Interviewer: The target is large ribosomal subunit protein uL23: MRVDQLYDVLISPIFSEKATLGAESRKYIFKVLEQANKAKISMAIEKIFNVKVEKVNIIKVPAKKRVFKQIKGVKSGFKKAVVTLQTGYSLDLMAS

The starting nanobody, numbered sequentially along the chain, is: QVQLVESGGGLVQAGGSLRLSCAASGSFFSVLAMGWYRQAPGKQRDFLAVINKAGGAEYADSVKGRFTISRDNAKNTAYLQMNSLKVEDTAVYYCAALIRGPPIRRYWGQGTQVTVSS

This is the structural model for those sequences.
Amino acid sequence: MRVDQLYDVLISPIFSEKATLGAESRKYIFKVLEQANKAKISMAIEKIFNVKVEKVNIIKVPAKKRVFKQIKGVKSGFKKAVVTLQTGYSLDLMAS
Amino acid sequence: QVQLVESGGGLVQAGGSLRLSCAASGSFFSVLAMGWYRQAPGKQRDFLAVINKAGGAEYADSVKGRFTISRDNAKNTAYLQMNSLKVEDTAVYYCAALIRGPPIRRYWGQGTQVTVSS
């Protein structure tokens, strides 16, 4: 995997009550590309943030079909990744 | 809106050096990573180097030992020091940055020409 491809893997961080800053389990949630796998996501996080990843859990959010004024459409599904960092690492997602 | 502006390109003799600069400006939360690419006529855009916010850098094998990437986080600026330039380094050099805006997006500069003469 080329290093430049790692920049495209992460679409956005996702904030939720379960992924609060008090996350004692060192977990962070990202929206990622549909074609991304655990290895690519792990490498992207490690290279972009200079951290070590312990594991990645993937959650596929299914696509939704839409019909609007007799025009068919599909709201694209997306993939979420729950990234767990090794002990001693954290992500600085809010730093300027 | 976010803008990346490259500078420092030009004409240089083989064996010479150039330093490229790329400044990110606009409205955003942070610049997560900055990198350099190049594209010679008729070829695909090639990765050269990338640097993350903590200063960790990665290089393409073709430029290791000759090119050095650095960044000034206060200025949101990345630099590419290019030493021992060869004619085959002639290309348009592009800056790219991974910026948390929201969303997290890659942005590209306009490119700056580097021409290495023998």

All structures and outcomes here are computed predictions, not measurements. What happens with the binder's asparagine 52 to leucine and isoleucine 104 to leucine?

Designer: The pair scores below the start, which remains the template, our running best. Neither design docks convincingly, so contacts offer no explanation.

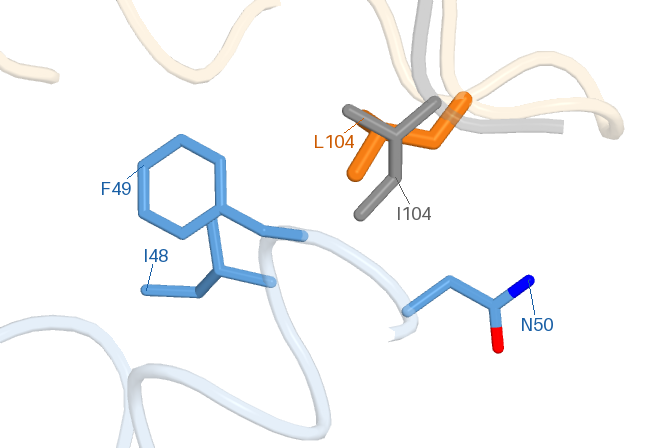
Isoleucine 104 to leucine near target Ile48, Phe49 and Asn50, with the old binder laid onto the new pose (old side chain gray, new orange, target blue). Only one of the repeated predictions is pictured each time, with dashes for its possible hydrogen bonds; the description keeps to bonds found in a majority of the models.

Interviewer: And asparagine 52 to threonine alone?

Designer: It is expected to hurt. This CDR2 side chain stays polar but becomes branched, and the binding mode remains uncertain.

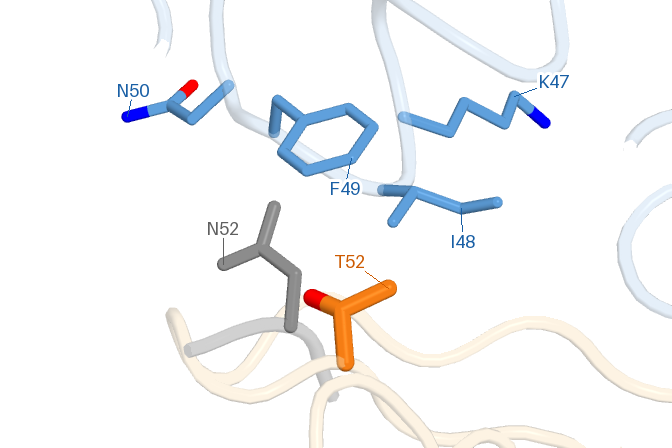
Asparagine 52 to threonine, with target Lys47, Ile48 and Asn50.

Interviewer: What about leucine 98 to phenylalanine with arginine 106 to serine?

Designer: That is inferior by the score. CDR3 gains a ring and loses a charge, with no reliable pose to interpret.

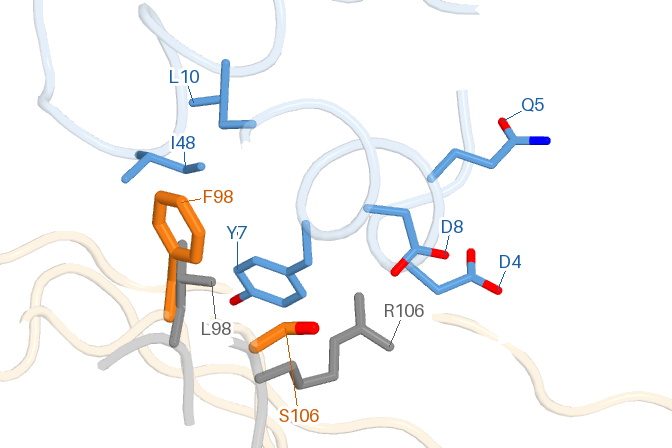
Leucine 98 to phenylalanine and arginine 106 to serine, with target Asp4, Tyr7 and Asp8.

Interviewer: Arginine 100 to tyrosine?

Designer: It scores above the start and becomes the template. A credible pose emerges, with Tyr100 in CDR3 resting against the target's Pro13, Leu93 and Met94. An aromatic ring probably suits this nonpolar patch better than a charged side chain.

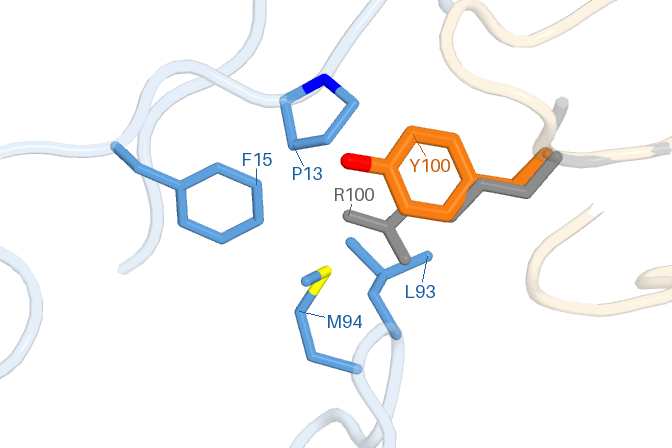
Arginine 100 to tyrosine, with target Pro13, Phe15, Leu93 and Met94.

Interviewer: How does alanine 54 to leucine fare with arginine 106 to serine?

Designer: Far below the template, and the pose becomes unreliable. In the template, Ala54 in CDR2 touches target Asn50. Arg106 forms a salt bridge with target Asp8, hydrogen-bonds to the Asp4 backbone and leans on Tyr7. Serine lacks that reach and charge, a plausible cause, though neither substitution is isolated.

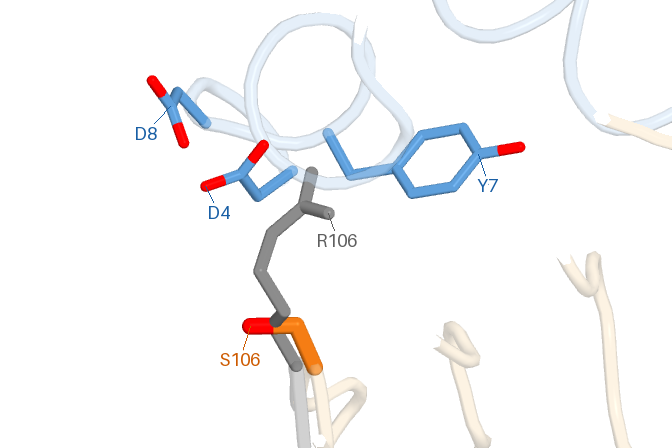
Arginine 106 to serine, with target Asp4, Tyr7 and Asp8.

Interviewer: Glutamate 58 to glutamine with tyrosine 100 to isoleucine?

Designer: Together they are expected to hurt, and the docking turns uncertain. The template's Glu58, in CDR2, pairs with target Lys47 and touches Val3. Glutamine cannot make that salt bridge, while isoleucine lacks tyrosine's broad ring. Either loss could matter.

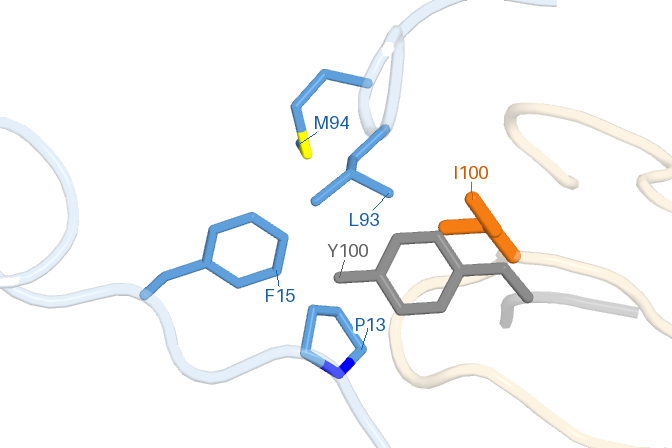
Tyrosine 100 to isoleucine, with target Pro13, Leu93 and Met94.

Interviewer: What does serine 30 to asparagine do?

Designer: It scores about level, so the template stays. Ser30 in CDR1 only grazes target Leu93, whereas asparagine hydrogen-bonds to the backbone at Leu93 and Ala95. Those bonds may simply replace ones made with water.

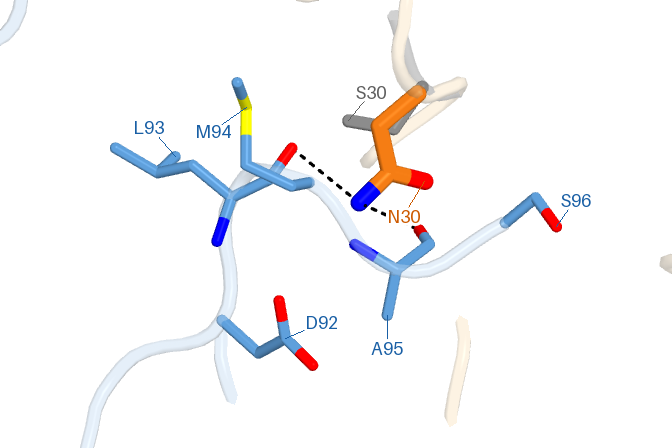
Serine 30 to asparagine, with target Leu93 and Ala95.

Interviewer: Isoleucine 104 to tyrosine, plus arginine 106 to glutamate?

Designer: That is far inferior by the score, with no dependable pose. The template's Ile104, in CDR3, lies along target Ile11, Ser12 and Pro13, making a backbone-to-backbone hydrogen bond with Ile11. Tyrosine may fit poorly there, and glutamate at 106 would probably repel target Asp8.

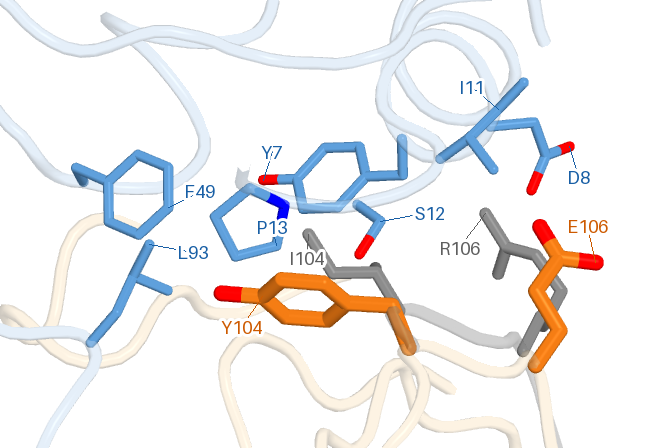
Isoleucine 104 to tyrosine and arginine 106 to glutamate, laid onto the earlier pose, with target Asp8, Ile11 and Pro13.

Interviewer: And leucine 98 to phenylalanine with arginine 106 to glycine?

Designer: These are expected to hurt badly. Leu98 sits against target Tyr7 and Ile48, where a ring might crowd it, and glycine removes the salt bridge at 106. The variant has no trustworthy pose. Each replacement of Arg106 so far has fared poorly, though always alongside another substitution.

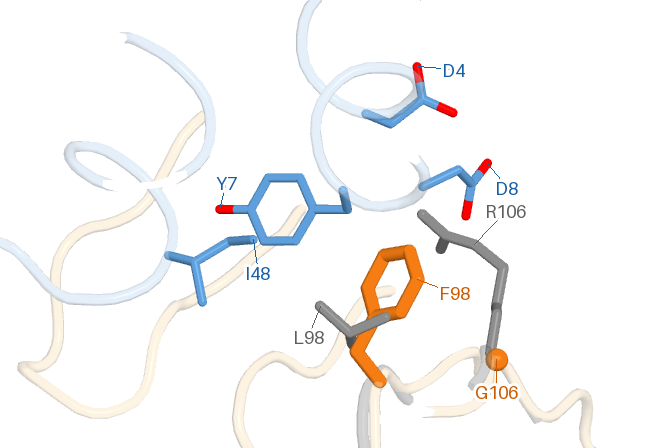
Leucine 98 to phenylalanine and arginine 106 to glycine, laid onto the earlier pose, with target Tyr7, Asp8 and Ile48.

Interviewer: Asparagine 52 to leucine with tyrosine 100 to phenylalanine?

Designer: The pair falls far below the template and no longer docks clearly. Asn52 hydrogen-bonds to the backbone of target Lys47 and touches Ile48. A leucine side chain cannot supply that bond, while phenylalanine removes only the hydroxyl at 100.

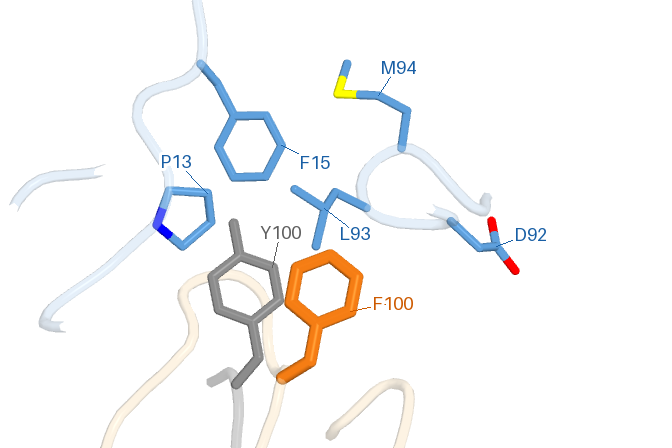
Tyrosine 100 to phenylalanine, with target Pro13, Leu93 and Met94.

Interviewer: What if tyrosine 100 to phenylalanine comes with isoleucine 104 to phenylalanine?

Designer: The score is essentially unchanged, and the template stays. Phe100 keeps target Pro13 and Leu93, trading Met94 for Phe15. Phe104 reaches further, adding target Leu10, Phe30, Phe49 and Leu93, but the backbone bond to Ile11 goes. Gains and losses may cancel. Since Phe100 is tolerated here, Leu52 looks the likelier problem in the previous round.

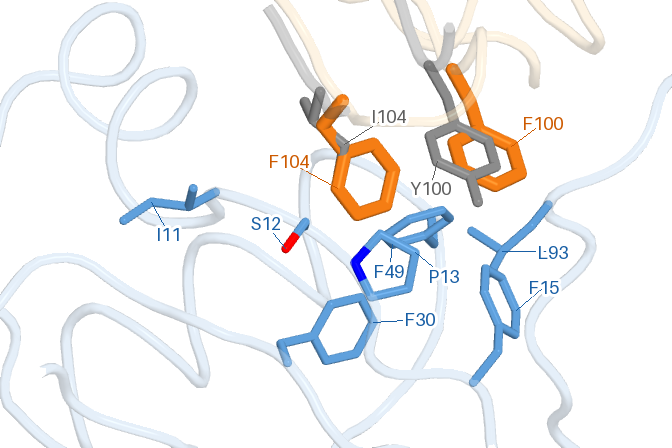
Isoleucine 104 to phenylalanine and tyrosine 100 to phenylalanine, with target Ile11, Pro13, Phe15 and Phe30.

Interviewer: Alanine 33 to phenylalanine, with isoleucine 104 to asparagine?

Designer: By the score, this is much inferior, and confidence in the pose is lost. Ala33 in CDR1 meets target Tyr7, perhaps leaving no room for a ring. Asparagine at 104 would also bring a polar group into largely nonpolar surroundings.

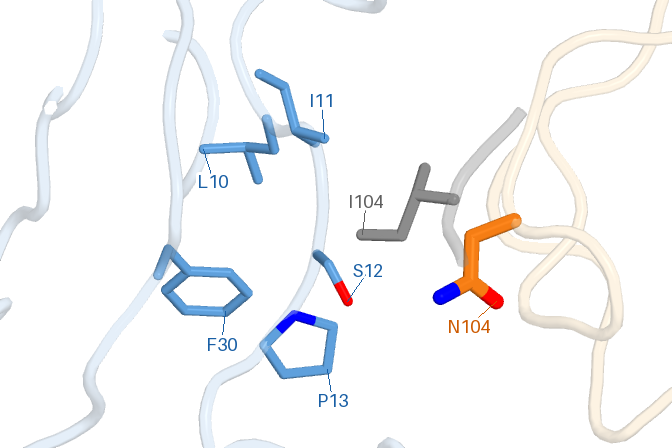
Isoleucine 104 to asparagine, laid onto the earlier pose, with target Leu10, Ile11, Pro13 and Phe30.

Interviewer: Serine 30 to tyrosine and tyrosine 100 to aspartate?

Designer: They score far below the template, without a settled pose. Aspartate would put a charge where the ring covers target Pro13, Leu93 and Met94, which is probably costly. Added bulk at 30, beside target Leu93, may contribute.

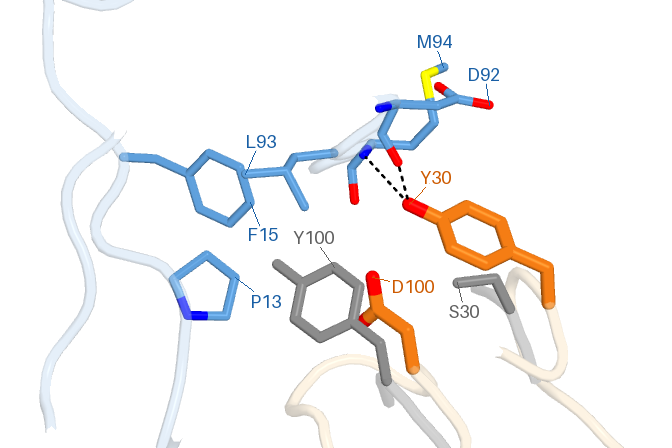
Serine 30 to tyrosine and tyrosine 100 to aspartate, with target Pro13, Leu93 and Met94.

Interviewer: How about alanine 33 to proline with proline 103 to glycine?

Designer: That is expected to hurt greatly, and the placement becomes doubtful. Proline at 33 removes a backbone NH and could distort the binder next to target Tyr7. Pro103 in CDR3 only brushes target Ile11 and Ser12, though glycine could loosen the loop.

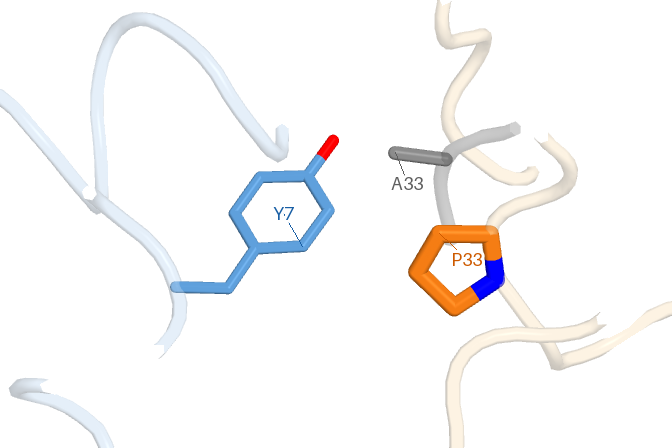
Alanine 33 to proline, with target Tyr7.

Interviewer: And alanine 54 to arginine with proline 103 to glycine?

Designer: This pair is superior by the score, and both enter the template. Arg54 touches target Asn50 as alanine did, and Gly103 remains peripheral. The gains appear nearby: binder Lys53 hydrogen-bonds to the backbone of target Met94, and binder Ile104 reaches target Leu10 and Phe30. The loops may settle better, but neither substitution can take sole credit. Tolerance of Gly103 points toward Pro33 as the previous round's trouble.

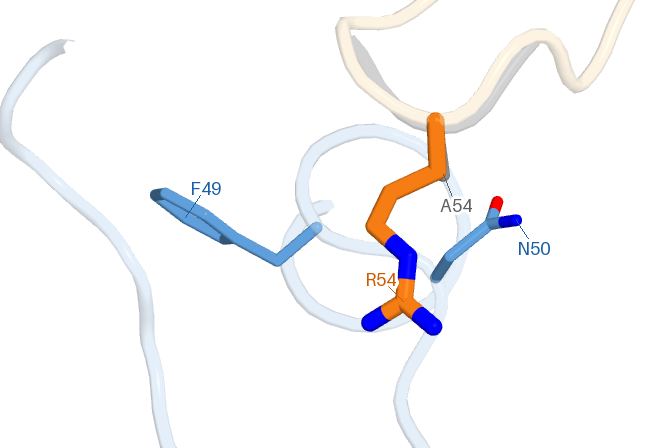
Alanine 54 to arginine, with target Phe49 and Asn50.

Interviewer: Glycine 56 to tyrosine?

Designer: It makes no real difference to the score and is not kept. Gly56 in CDR2 has no lasting contact, while tyrosine touches and hydrogen-bonds to target Asn50. Again, an added bond need not improve a design.

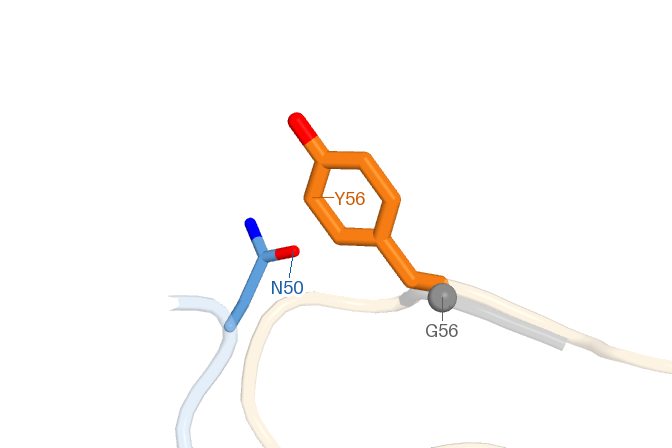
Glycine 56 to tyrosine, with target Asn50.

Interviewer: Glycine 55 to glutamate?

Designer: That roughly ties with the template, which stays. Neither residue at this CDR2 position engages the target steadily. Binder Arg54 gains a hydrogen bond to the backbone of target Phe49 while Lys53 loses its bond to target Met94, possibly an even trade.

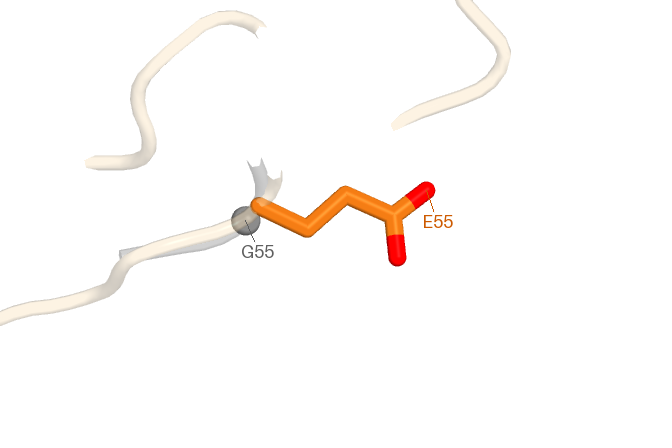
Glycine 55 to glutamate, with no target residue close enough to be drawn.

Interviewer: What about leucine 98 to isoleucine with isoleucine 99 to valine?

Designer: They are expected to help, and both are carried forward. Ile98 keeps target Tyr7 but loses Ile48, and position 99 has no steady contact before or after. The contacts don't explain the gain, though a better CDR3 shape is possible.

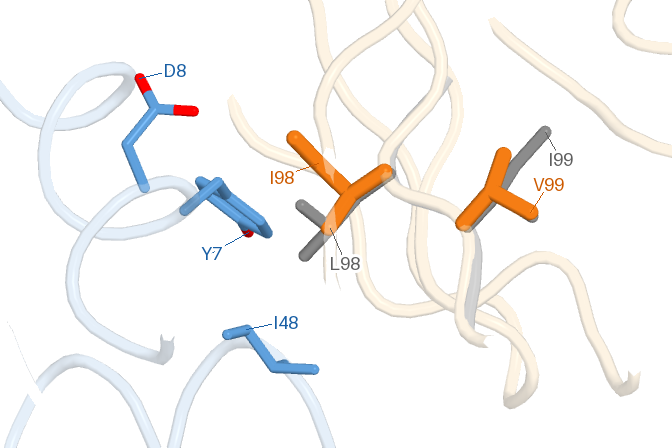
Leucine 98 to isoleucine and isoleucine 99 to valine, with target Tyr7, Asp8 and Ile48.

Interviewer: Valine 50 to threonine?

Designer: It scores below the template and is dropped. Val50 in CDR2 rests on target Tyr7. Threonine keeps that contact, adds a hydrogen bond to it and touches target Val3. Partly burying a hydroxyl may cost more than the bond returns.

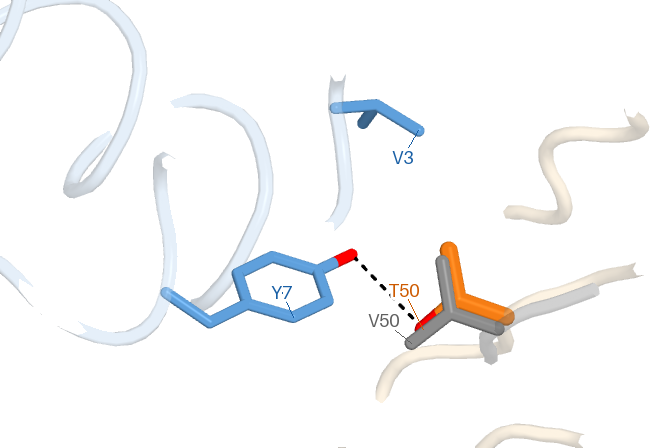
Valine 50 to threonine, with target Val3 and Tyr7.

Interviewer: Which design is best overall?

Designer: The one with Arg54, Ile98, Val99, Tyr100 and Gly103. It scores far above the start and has a confidently predicted interface: QVQLVESGGGLVQAGGSLRLSCAASGSFFSVLAMGWYRQAPGKQRDFLAVINKRGGAEYADSVKGRFTISRDNAKNTAYLQMNSLKVEDTAVYYCAAIVYGPGIRRYWGQGTQVTVSS

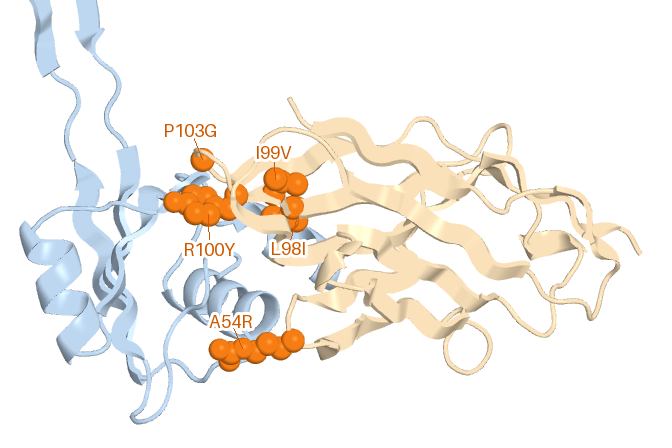
The final complex, with the target pale blue, the binder pale orange and side chains that differ from the start as orange spheres.

Interviewer: What does this target want from a binder?

Designer: The predictions favor an aromatic ring at binder position 100, covering target Pro13, Phe15, Leu93 and Met94. They favor a hydrophobic residue at 104, where isoleucine meets target Leu10 and Phe30 and pairs backbones with Ile11. Around target Tyr7, they prefer compact nonpolar side chains: Ala33, Val50 and Ile98. Binder Phe29, Leu32 and framework Phe47 add further packing.

Polar groups with matching partners complete the modelled interface: binder Arg106 with target Asp8, Glu58 with target Lys47, Asn52 and Lys53 with the target's backbone, and framework Tyr37 with target Asp4.

The predictions argue against charge at 100, a hydroxyl at 50, and losing Asn52 or Arg106. They also disfavor bulk or proline at 33 and a polar residue at 104, although much of this evidence comes from paired substitutions. Extra hydrogen bonds from 30 or 56 bring no predicted benefit.